# Mutating a minibinder against a Testis-expressed protein 13 domain

A tyrosine sits on a loop at one edge of this binding site, offering both an aromatic ring and a hydrogen-bonding hydroxyl. Beside it lie helices bearing hydrophobic patches fringed with charge. The site belongs to a Testis-expressed protein 13 A-D N-terminal domain-containing protein from Boreoeutheria, and the binder was a helical design of 63 residues.

Target sequence: VNFNDPSCGFYQREVVDFINQKIYGNRVSSDFYVMHMNKSWYDVEKKLRDIITDPAISGTIKESCAFSTLALAVRFGKKQKQEEREKVKKLQDQLDEQKLFTNVLIGMVNRLRDVQNGEREKAQFELQQRLAVLHKVEEERDLLRNELLKVLNSQFQEKEGTKEEEKGKQTQTLGIPAYILSPTNRSRS

Starting binder: MSEEEALLEFILAILEFIMKAFSGEIDEEALRKAEKAASQLNGSPSEVLKIFYDILKEMEEED

Backbone model:
């Protein structure tokens, strides 16, 4: 048993020294310890059981092999705990990575929603501005049409009220195109 | 009971305790057997008690 081995599992050098005296005090227990360091616990337990139940084996050898098994059991327990800790760490790291990725995705979705809403608001504002311009142009058109109709009505009233002979230099109305003077636009509603 | 038999009984009881601990069980009966076997040792009680202490400390460390 190596006290400085991370898988040792014993905390006192005196304990390790005592166990090593028992294990290396004969070749049966020292060979048992060395041969089973990398074997399964099932193999170790079975071997110890075969030794303990064999009436031909001395009590001293049974004792020494029990110490070999003790050192192996503590070693296997320590390794099992280390493996479980490594598994938990791996799973925690994977969870943390997924949480980080999820948070990034949420942030991207929120930014895309903000951009989309901003674009929607811009489009609505531009539409309202274009409608306002259209309304102004329609008002100007209506004003000009009404002014034209007033001019035409005044000319018709002038012709009815005036009986002057038109022997010459009458009016400049002849310069106005006939389609402008047409009353067809009088759809008064 | 001879001292060799008591030491063997102690180690076997500790092994029973450790084997149950592999599955997450605390076998208090195995601990009582180990304590009883340790009390029957006249020649080396301090070494056995130190082993007992280290096993218990290992079971409590860093779960």
């Amino acid at each position: 048993v190596n006290f400085n081995d991370p898988s040792c599992g014993f905390y006192q050098r005196e304990v390790v020294d005592f166990i090593n005296q028992k294990i290396y005090g004969n070749r049966v227990s020292s060979d048992f310890y060395v041969m089973h360091m990398n074997k399964s616990w099932y193999d170790v337990e079975k071997k110890l059981r075969d030794i303990i139940t064999d009436p031909a084996i001395s009590g001293t050898i049974k004792e020494s092999c029990a110490f070999s098994t003790l050192a192996l059991a503590v070693r296997f327990g320590k390794k099992q705990k280390q493996e479980e800790r490594e598994k938990v760490k791996k799973l925690q790291d994977q969870l943390d990575e997924q949480k980080l990725f999820t948070n990034v995705l949420i942030g991207m979705v929120n930014r895309l929603r903000d951009v989309q809403n901003g674009e929607r608001e811009k489009a609505q504002f531009e539409l309202q501005q274009r409608l306002a311009v259209l309304h102004k142009v329609e008002e100007e058109r209506d004003l000009l049409r009404n002014e034209l109709l007033k001019v035409l009505n005044s000319q018709f009233q002038e012709k009815e009220g005036t009986k002057e002979e038109e022997k010459g230099k009458q009016t400049q109305t002849l310069g106005i195109p006939a389609y402008i003077l047409s009353p067809t636009n009088r759809s008064r509603s | 009971m001879s001292e060799e038999e008591a030491l063997l009984e102690f180690i076997l009881a500790i092994l029973e305790f450790i084997m149950k601990a592999f599955s997450g069980e605390i076998d208090e009966e195995a601990l009582r057997k180990a304590e009883k076997a340790a009390s029957q040792l006249n020649g080396s009680p301090s070494e056995v008690l130190k082993i007992f202490y280290d096993i218990l400390k290992e079971m409590e460390e860093e779960d």

Nothing was measured in a lab: every structure and every effect on binding was computed.

At the start, the binder's first helix lay along the target from Lys62 to Gly77, while its third helix met the target's Phe18 and the loop carrying that tyrosine, Tyr11. A script chose the mutations, and each mutant was built on and compared with the incumbent, the best design so far.

## Glutamate 47 to isoleucine

After glutamate 47 became isoleucine, the binder was predicted to hold the target more tightly than the starting design did. In the third helix, glutamate had touched only the target's Phe18, whereas isoleucine also reached Glu14 and Val15. A hydrophobic side chain probably suited this greasy patch better than a charge. This mutant became the incumbent.

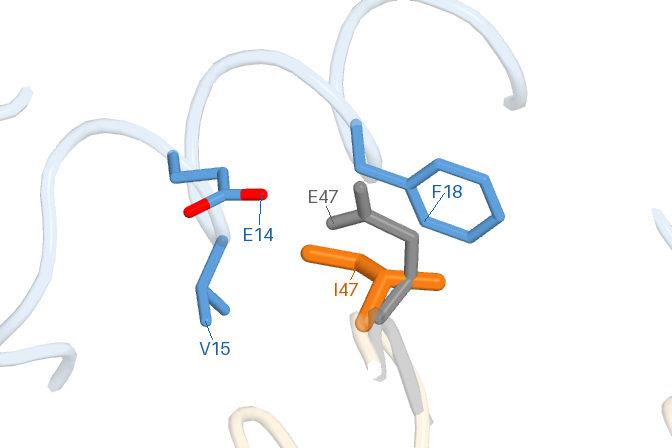
Glutamate 47 to isoleucine, with the old side chain gray, the new one orange, and the target's Glu14, Val15 and Phe18 blue. Only one of the repeated predictions is pictured each time, with dashes for its possible hydrogen bonds; the discussion ignores those that don't recur across predictions.

## Isoleucine 51 to phenylalanine

Trying phenylalanine at position 51 sent modelled binding sharply down. Isoleucine, one turn along from position 47, had nestled against the target's Val15 and Phe18. The mutant could not be placed reliably, perhaps because the ring was too bulky.

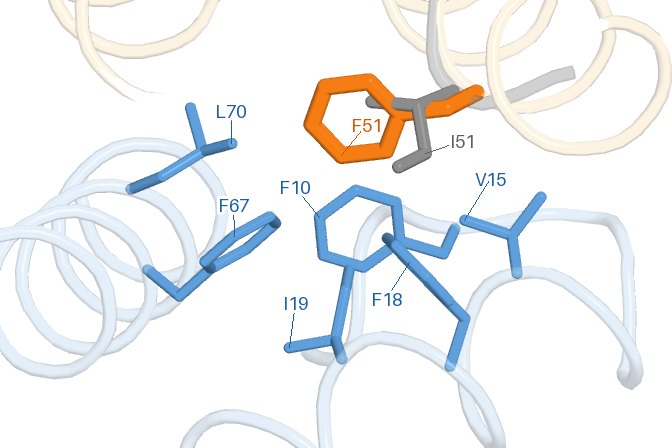
Isoleucine 51 to phenylalanine, near the target's Val15, Phe18, Phe67 and Leu70.

## Leucine 8 to alanine, isoleucine 47 to glycine

Predicted binding strength for this pair was far lower than the incumbent's, and no dependable complex emerged. The binder's Leu8 had leaned on the target's Lys62, and its Ile47 had covered the Phe18 patch. Both mutations removed hydrophobic surface, and glycine tends to weaken helices, but their effects could not be separated.

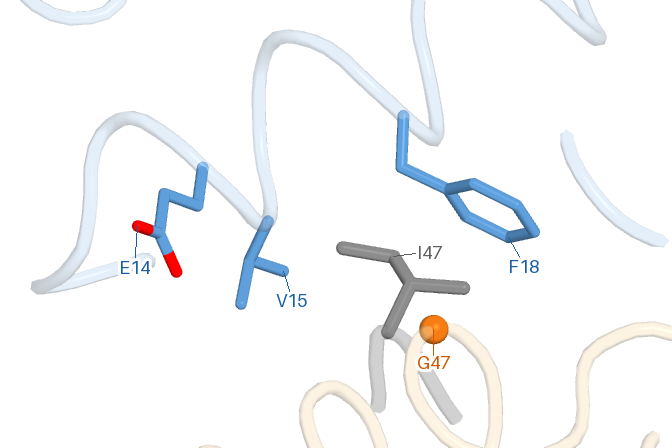
Isoleucine 47 to glycine, beside the target's Glu14, Val15 and Phe18.

## Lysine 50 to arginine, lysine 57 to arginine

With both third-helix lysines changed to arginine, the binder was expected to hold on about as tightly as the incumbent. Arg50 kept the salt bridge to the target's Glu14 and added a hydrogen bond to its Gln12, while Arg57 still lay against the target's Tyr11. Neither was kept.

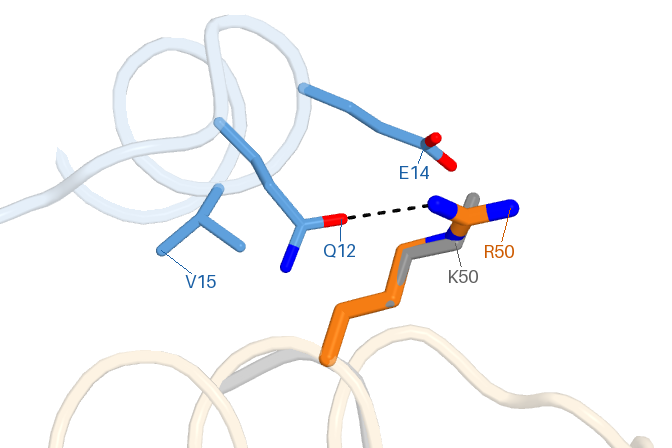
Lysine 50 to arginine, with the target's Gln12, Glu14 and Val15.

## Lysine 57 to arginine

When lysine 57 to arginine was tried alone, computed binding held steady. Either long side chain could rest against the target's Tyr11, and the lysine stayed.

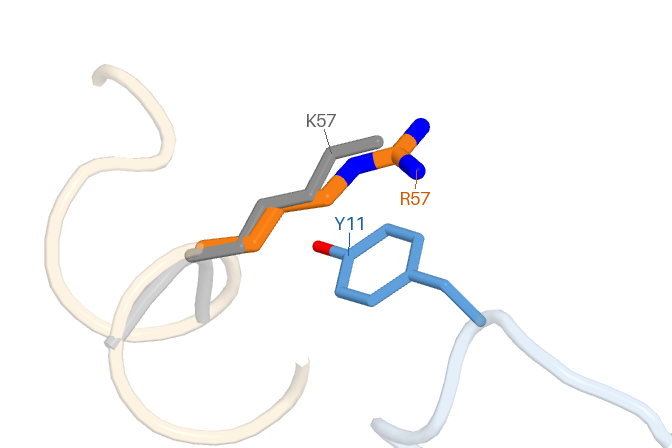
Lysine 57 to arginine, next to the target's Tyr11.

## Methionine 19 to valine, isoleucine 51 to valine

Binding strength for the double valine mutant was predicted to exceed the incumbent's. In the first helix, Val19 still met the target's Trp41 but lost methionine's contact with Glu45. Val51 retained the target's Val15 and Phe18.

Elsewhere, the binder's Phe22 gained the target's Phe76 and its Ile55 gained the target's Leu70, although its Lys50 let go of the target's Gln12. Smaller side chains may have let the helices settle closer. The pair shared the credit and entered the incumbent together.

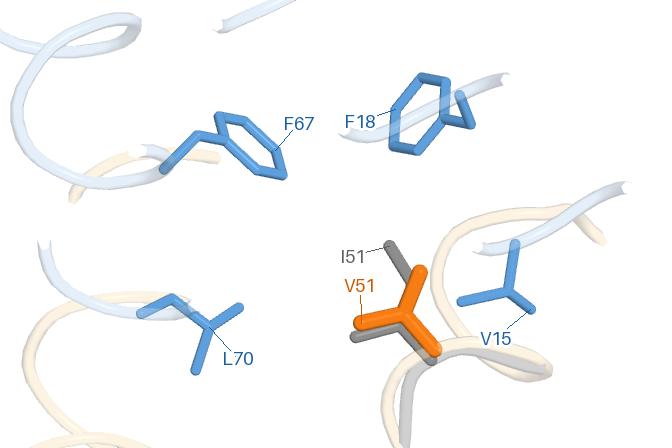
Isoleucine 51 to valine, among the target's Val15, Phe18, Phe67 and Leu70.

## Leucine 15 to isoleucine, lysine 57 to glutamate

After these two mutations, the modelled binder held on more loosely than the incumbent. Ile15, in the first helix, kept the target's Thr69 and Leu70 and added Trp41, while Glu57 still touched the target's Tyr11. The binder's Glu58 lost the target's Gly9, but the contacts offered no clear explanation.

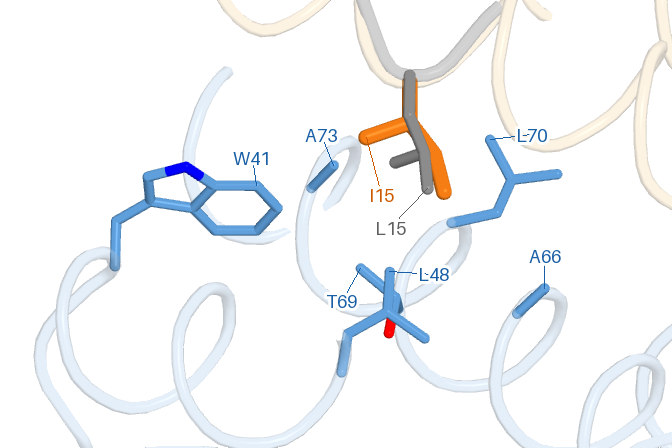
Leucine 15 to isoleucine, near the target's Trp41, Thr69 and Leu70.

## Glutamate 4 to arginine, isoleucine 11 to glutamate

Trying these together made predicted binding plunge, leaving no trustworthy pose. The binder's Glu4 had hydrogen-bonded to the target's Thr60, close to the like charge of Glu63. The binder's Ile11 had sat against the target's Ala66, Phe67 and Leu70. Burying a charge there was the likelier problem, though it was not tested alone.

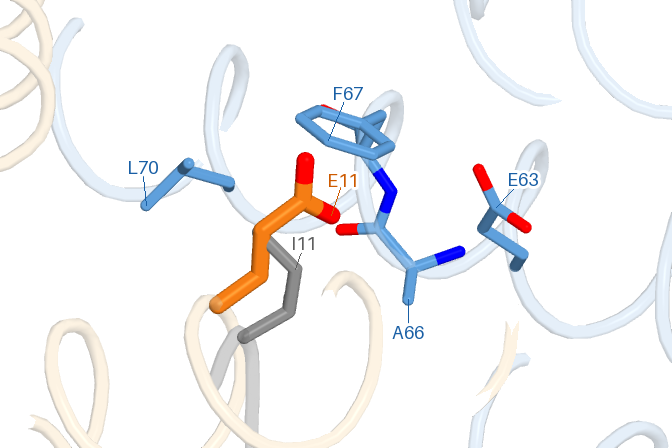
Isoleucine 11 to glutamate, overlaid on the earlier design's pose, with the target's Glu63, Ala66, Phe67 and Leu70.

## Leucine 7 to arginine, leucine 15 to isoleucine, isoleucine 18 to proline, glutamate 58 to glycine

Computed binding strength for this mutant was lower than the incumbent's. Arg7 formed a salt bridge with the target's Glu63 but gave up Phe67, and Ile15 shifted from the target's Leu70 toward Leu48 and Ala66. Pro18 still met the target's Ala73 but may have distorted the first helix. Gly58 lost the salt bridges to the target's Lys78 and Lys81. No single cause could be assigned.

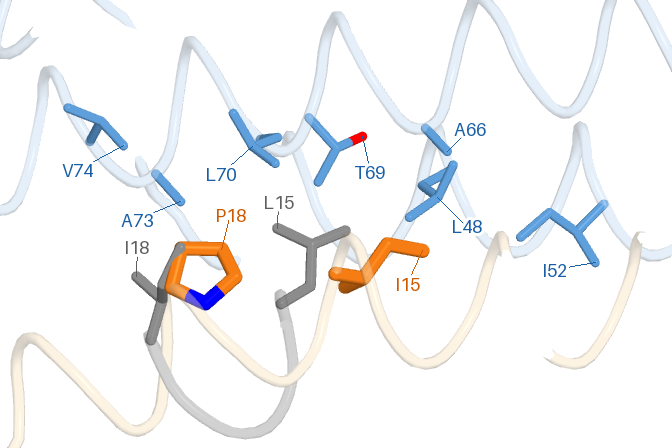
Leucine 15 to isoleucine and isoleucine 18 to proline, facing the target's Leu48, Ala66, Thr69, Leu70 and Ala73.

## Lysine 50 to arginine

After lysine 50 alone became arginine, the predicted grip was about as tight as the incumbent's. Both side chains formed a salt bridge with the target's Glu14, so either positive residue seemed adequate. Lysine was retained.

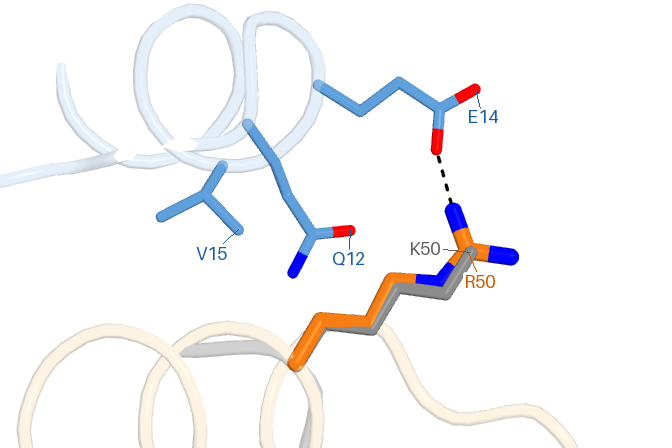
Lysine 50 to arginine, beside the target's Gln12, Glu14 and Val15.

## Glutamate 4 to aspartate, lysine 50 to arginine, glutamate 58 to leucine, glutamate 61 to aspartate

With this set tried, modelled binding dropped. Asp4 lost the hydrogen bond to the target's Thr60 yet stayed near its Glu63. Leu58 traded its polar bonds for contact with the target's Val74 and Lys78, while Asp61, in the binder's tail, still hydrogen-bonded to the target's Tyr11. The binder also lost its Phe22 contact with the target's Phe76 and its Ile55 contact with the target's Leu70. Arg50 had been neutral alone, so suspicion fell on the others.

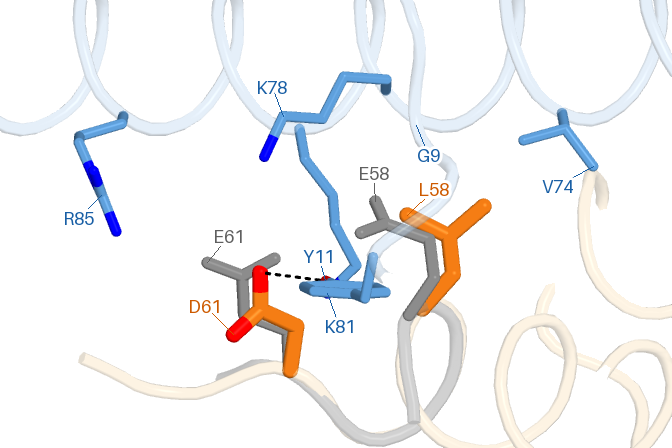
Glutamate 58 to leucine and glutamate 61 to aspartate, near the target's Tyr11, Val74, Lys78 and Lys81.

## Valine 51 to serine

Predicted binding strength for the serine 51 mutant was far below the incumbent's, with no reliable placement. Valine had fitted against the target's Val15 and Phe18, where serine was probably too small and polar. Taken with the phenylalanine result, this suggested a hydrophobic spot with limited room.

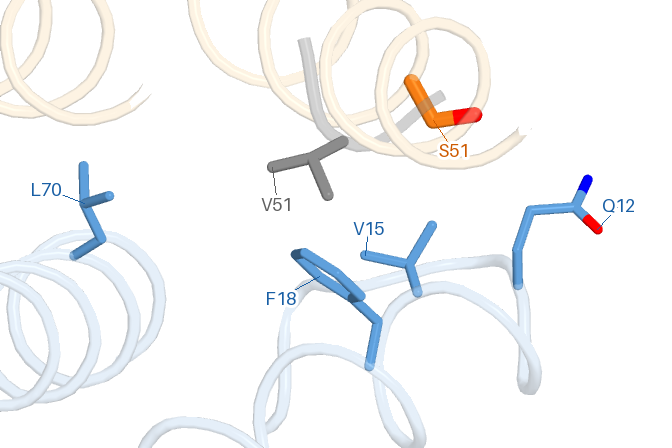
Valine 51 to serine, with the target's Gln12, Val15, Phe18 and Leu70.

## Glutamate 4 to threonine, leucine 7 to methionine, isoleucine 14 to asparagine, glutamate 60 to arginine

After these mutations, the binder was predicted to hold on more tightly than the incumbent. Thr4 gave up the hydrogen bond to the target's Thr60 and rested against Gly59 and Glu63, no longer bringing a like charge. Met7 kept leucine's contacts with the target's Glu63 and Phe67. Asn14, like its predecessor, only grazed the target's Leu70, and the binder's position 60 had no lasting partner either way. Relief of repulsion was a plausible but unisolated cause. All four were carried forward.

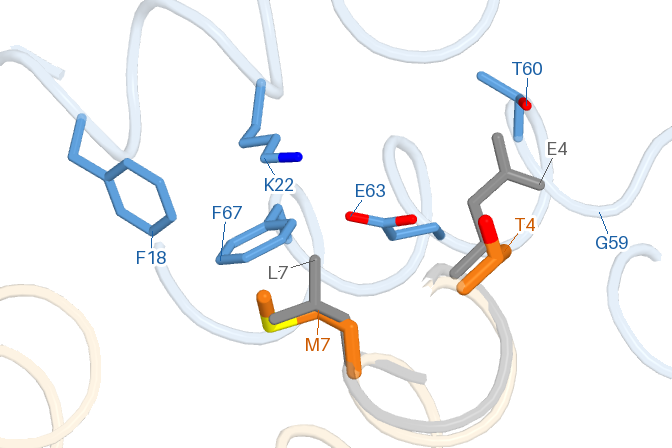
Glutamate 4 to threonine and leucine 7 to methionine, against the target's Gly59, Thr60, Glu63 and Phe67.

## Glutamate 62 to serine

Trying serine at position 62 left computed binding steady. This tail residue went from having no stable partner to brushing the target's Arg85, while the binder's Asp63 lost its salt bridge to that arginine. The mutation was not kept.

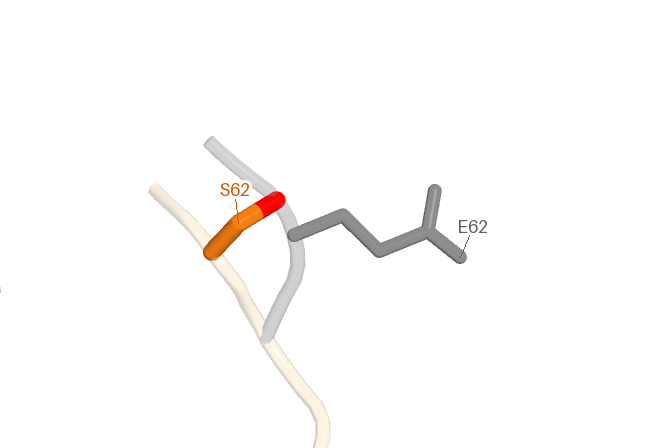
Glutamate 62 to serine, with no target residue close enough to draw.

## Glutamate 58 to serine

Predicted binding strength for the serine 58 mutant was level with that of the incumbent, which stayed. Serine lost the salt bridges to the target's Lys78 and Lys81 but hydrogen-bonded to the backbone of Gly9. The binder's Asp54 and Ile55 picked up the target's Phe10, perhaps compensating. Losing those bridges therefore need not explain the earlier mutants carrying glycine or leucine here.

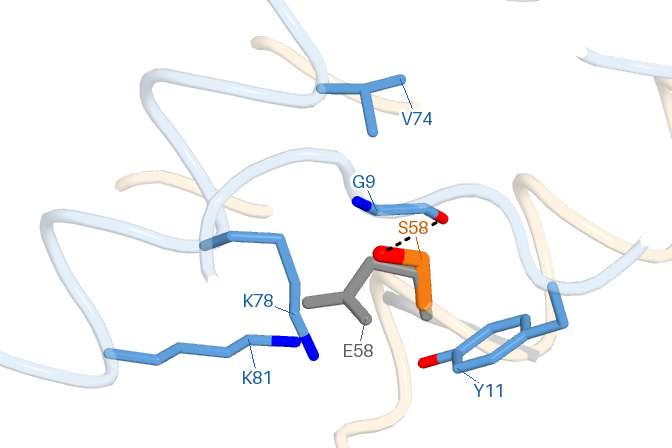
Glutamate 58 to serine, near the target's Gly9, Tyr11, Lys78 and Lys81.

## Aspartate 63 to asparagine

After aspartate 63 became asparagine, the binder was expected to hold on about as tightly as the incumbent. Its terminal residue exchanged a salt bridge to the target's Arg85 for contact with Lys81 and a hydrogen bond to Glu84, apparently an even trade. Aspartate remained.

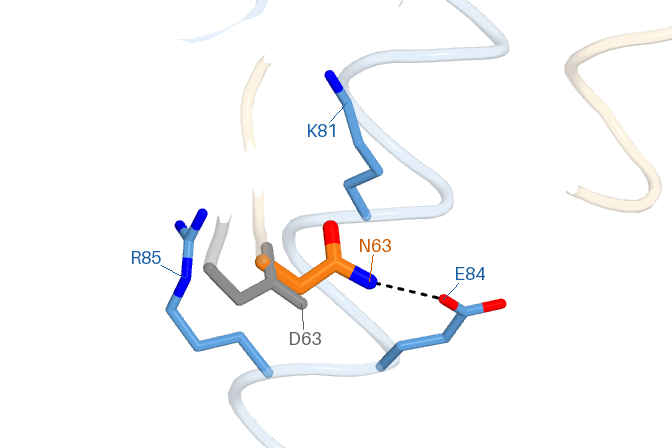
Aspartate 63 to asparagine, beside the target's Lys81, Glu84 and Arg85.

## Glutamate 61 to arginine

When arginine was tried at position 61, modelled binding held steady. It lost the hydrogen bond to the target's Tyr11, made a backbone hydrogen bond with Lys81 and approached the like charge of Arg85. The binder's Glu58 also lost its bridge to the target's Lys78. The tail seemed forgiving, and the incumbent stood.

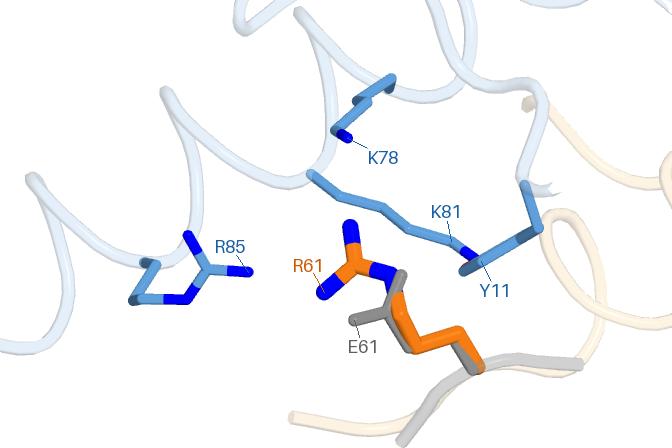
Glutamate 61 to arginine, with the target's Tyr11, Lys78, Lys81 and Arg85.

## The best design

The best design carried Thr4, Met7, Asn14, Val19, Ile47, Val51 and Arg60. It was predicted to bind far better than the start, with a confidently modelled interface.

Final binder: MSETEAMLEFILANLEFIVKAFSGEIDEEALRKAEKAASQLNGSPSIVLKVFYDILKEMREED

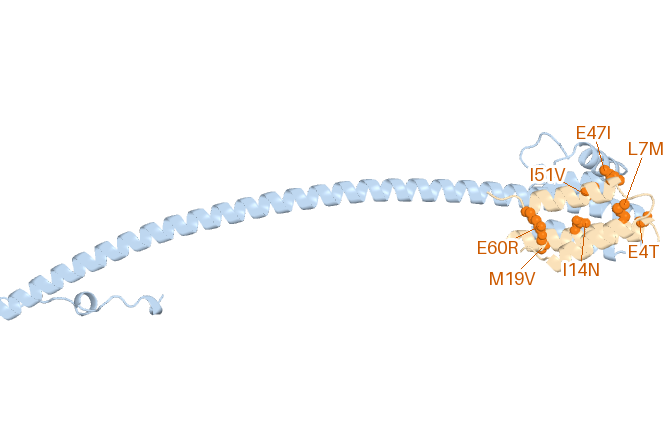
The whole final complex, with the target pale blue, the binder pale orange, and side chains that differ from the start as orange spheres.

## What this target wants

The predictions favored well-sized hydrophobic side chains on two surfaces. The clearest was the target's Val15 and Phe18, best served by isoleucine at binder position 47 and valine or isoleucine at 51. On the other, the binder's Met7, Ile11, Leu15, Ile18, Val19 and Phe22 covered the target's Phe67, Leu70, Ala73 and Trp41, though none was varied alone.

Around these, the favored design had a neutral residue at position 4 near the target's Glu63, a positive one at 50 for the target's Glu14, and Asp54, never mutated, hydrogen-bonding to the target's Tyr11 and Gln12. Single swaps at binder positions 57, 58 and 61 to 63 made little predicted difference.

The predictions argued most firmly against a bulky ring or a small polar residue at binder position 51. On weaker evidence from combined mutations, they also disfavored a charge at 11, proline at 18, and stripping the side chains at 8 and 47.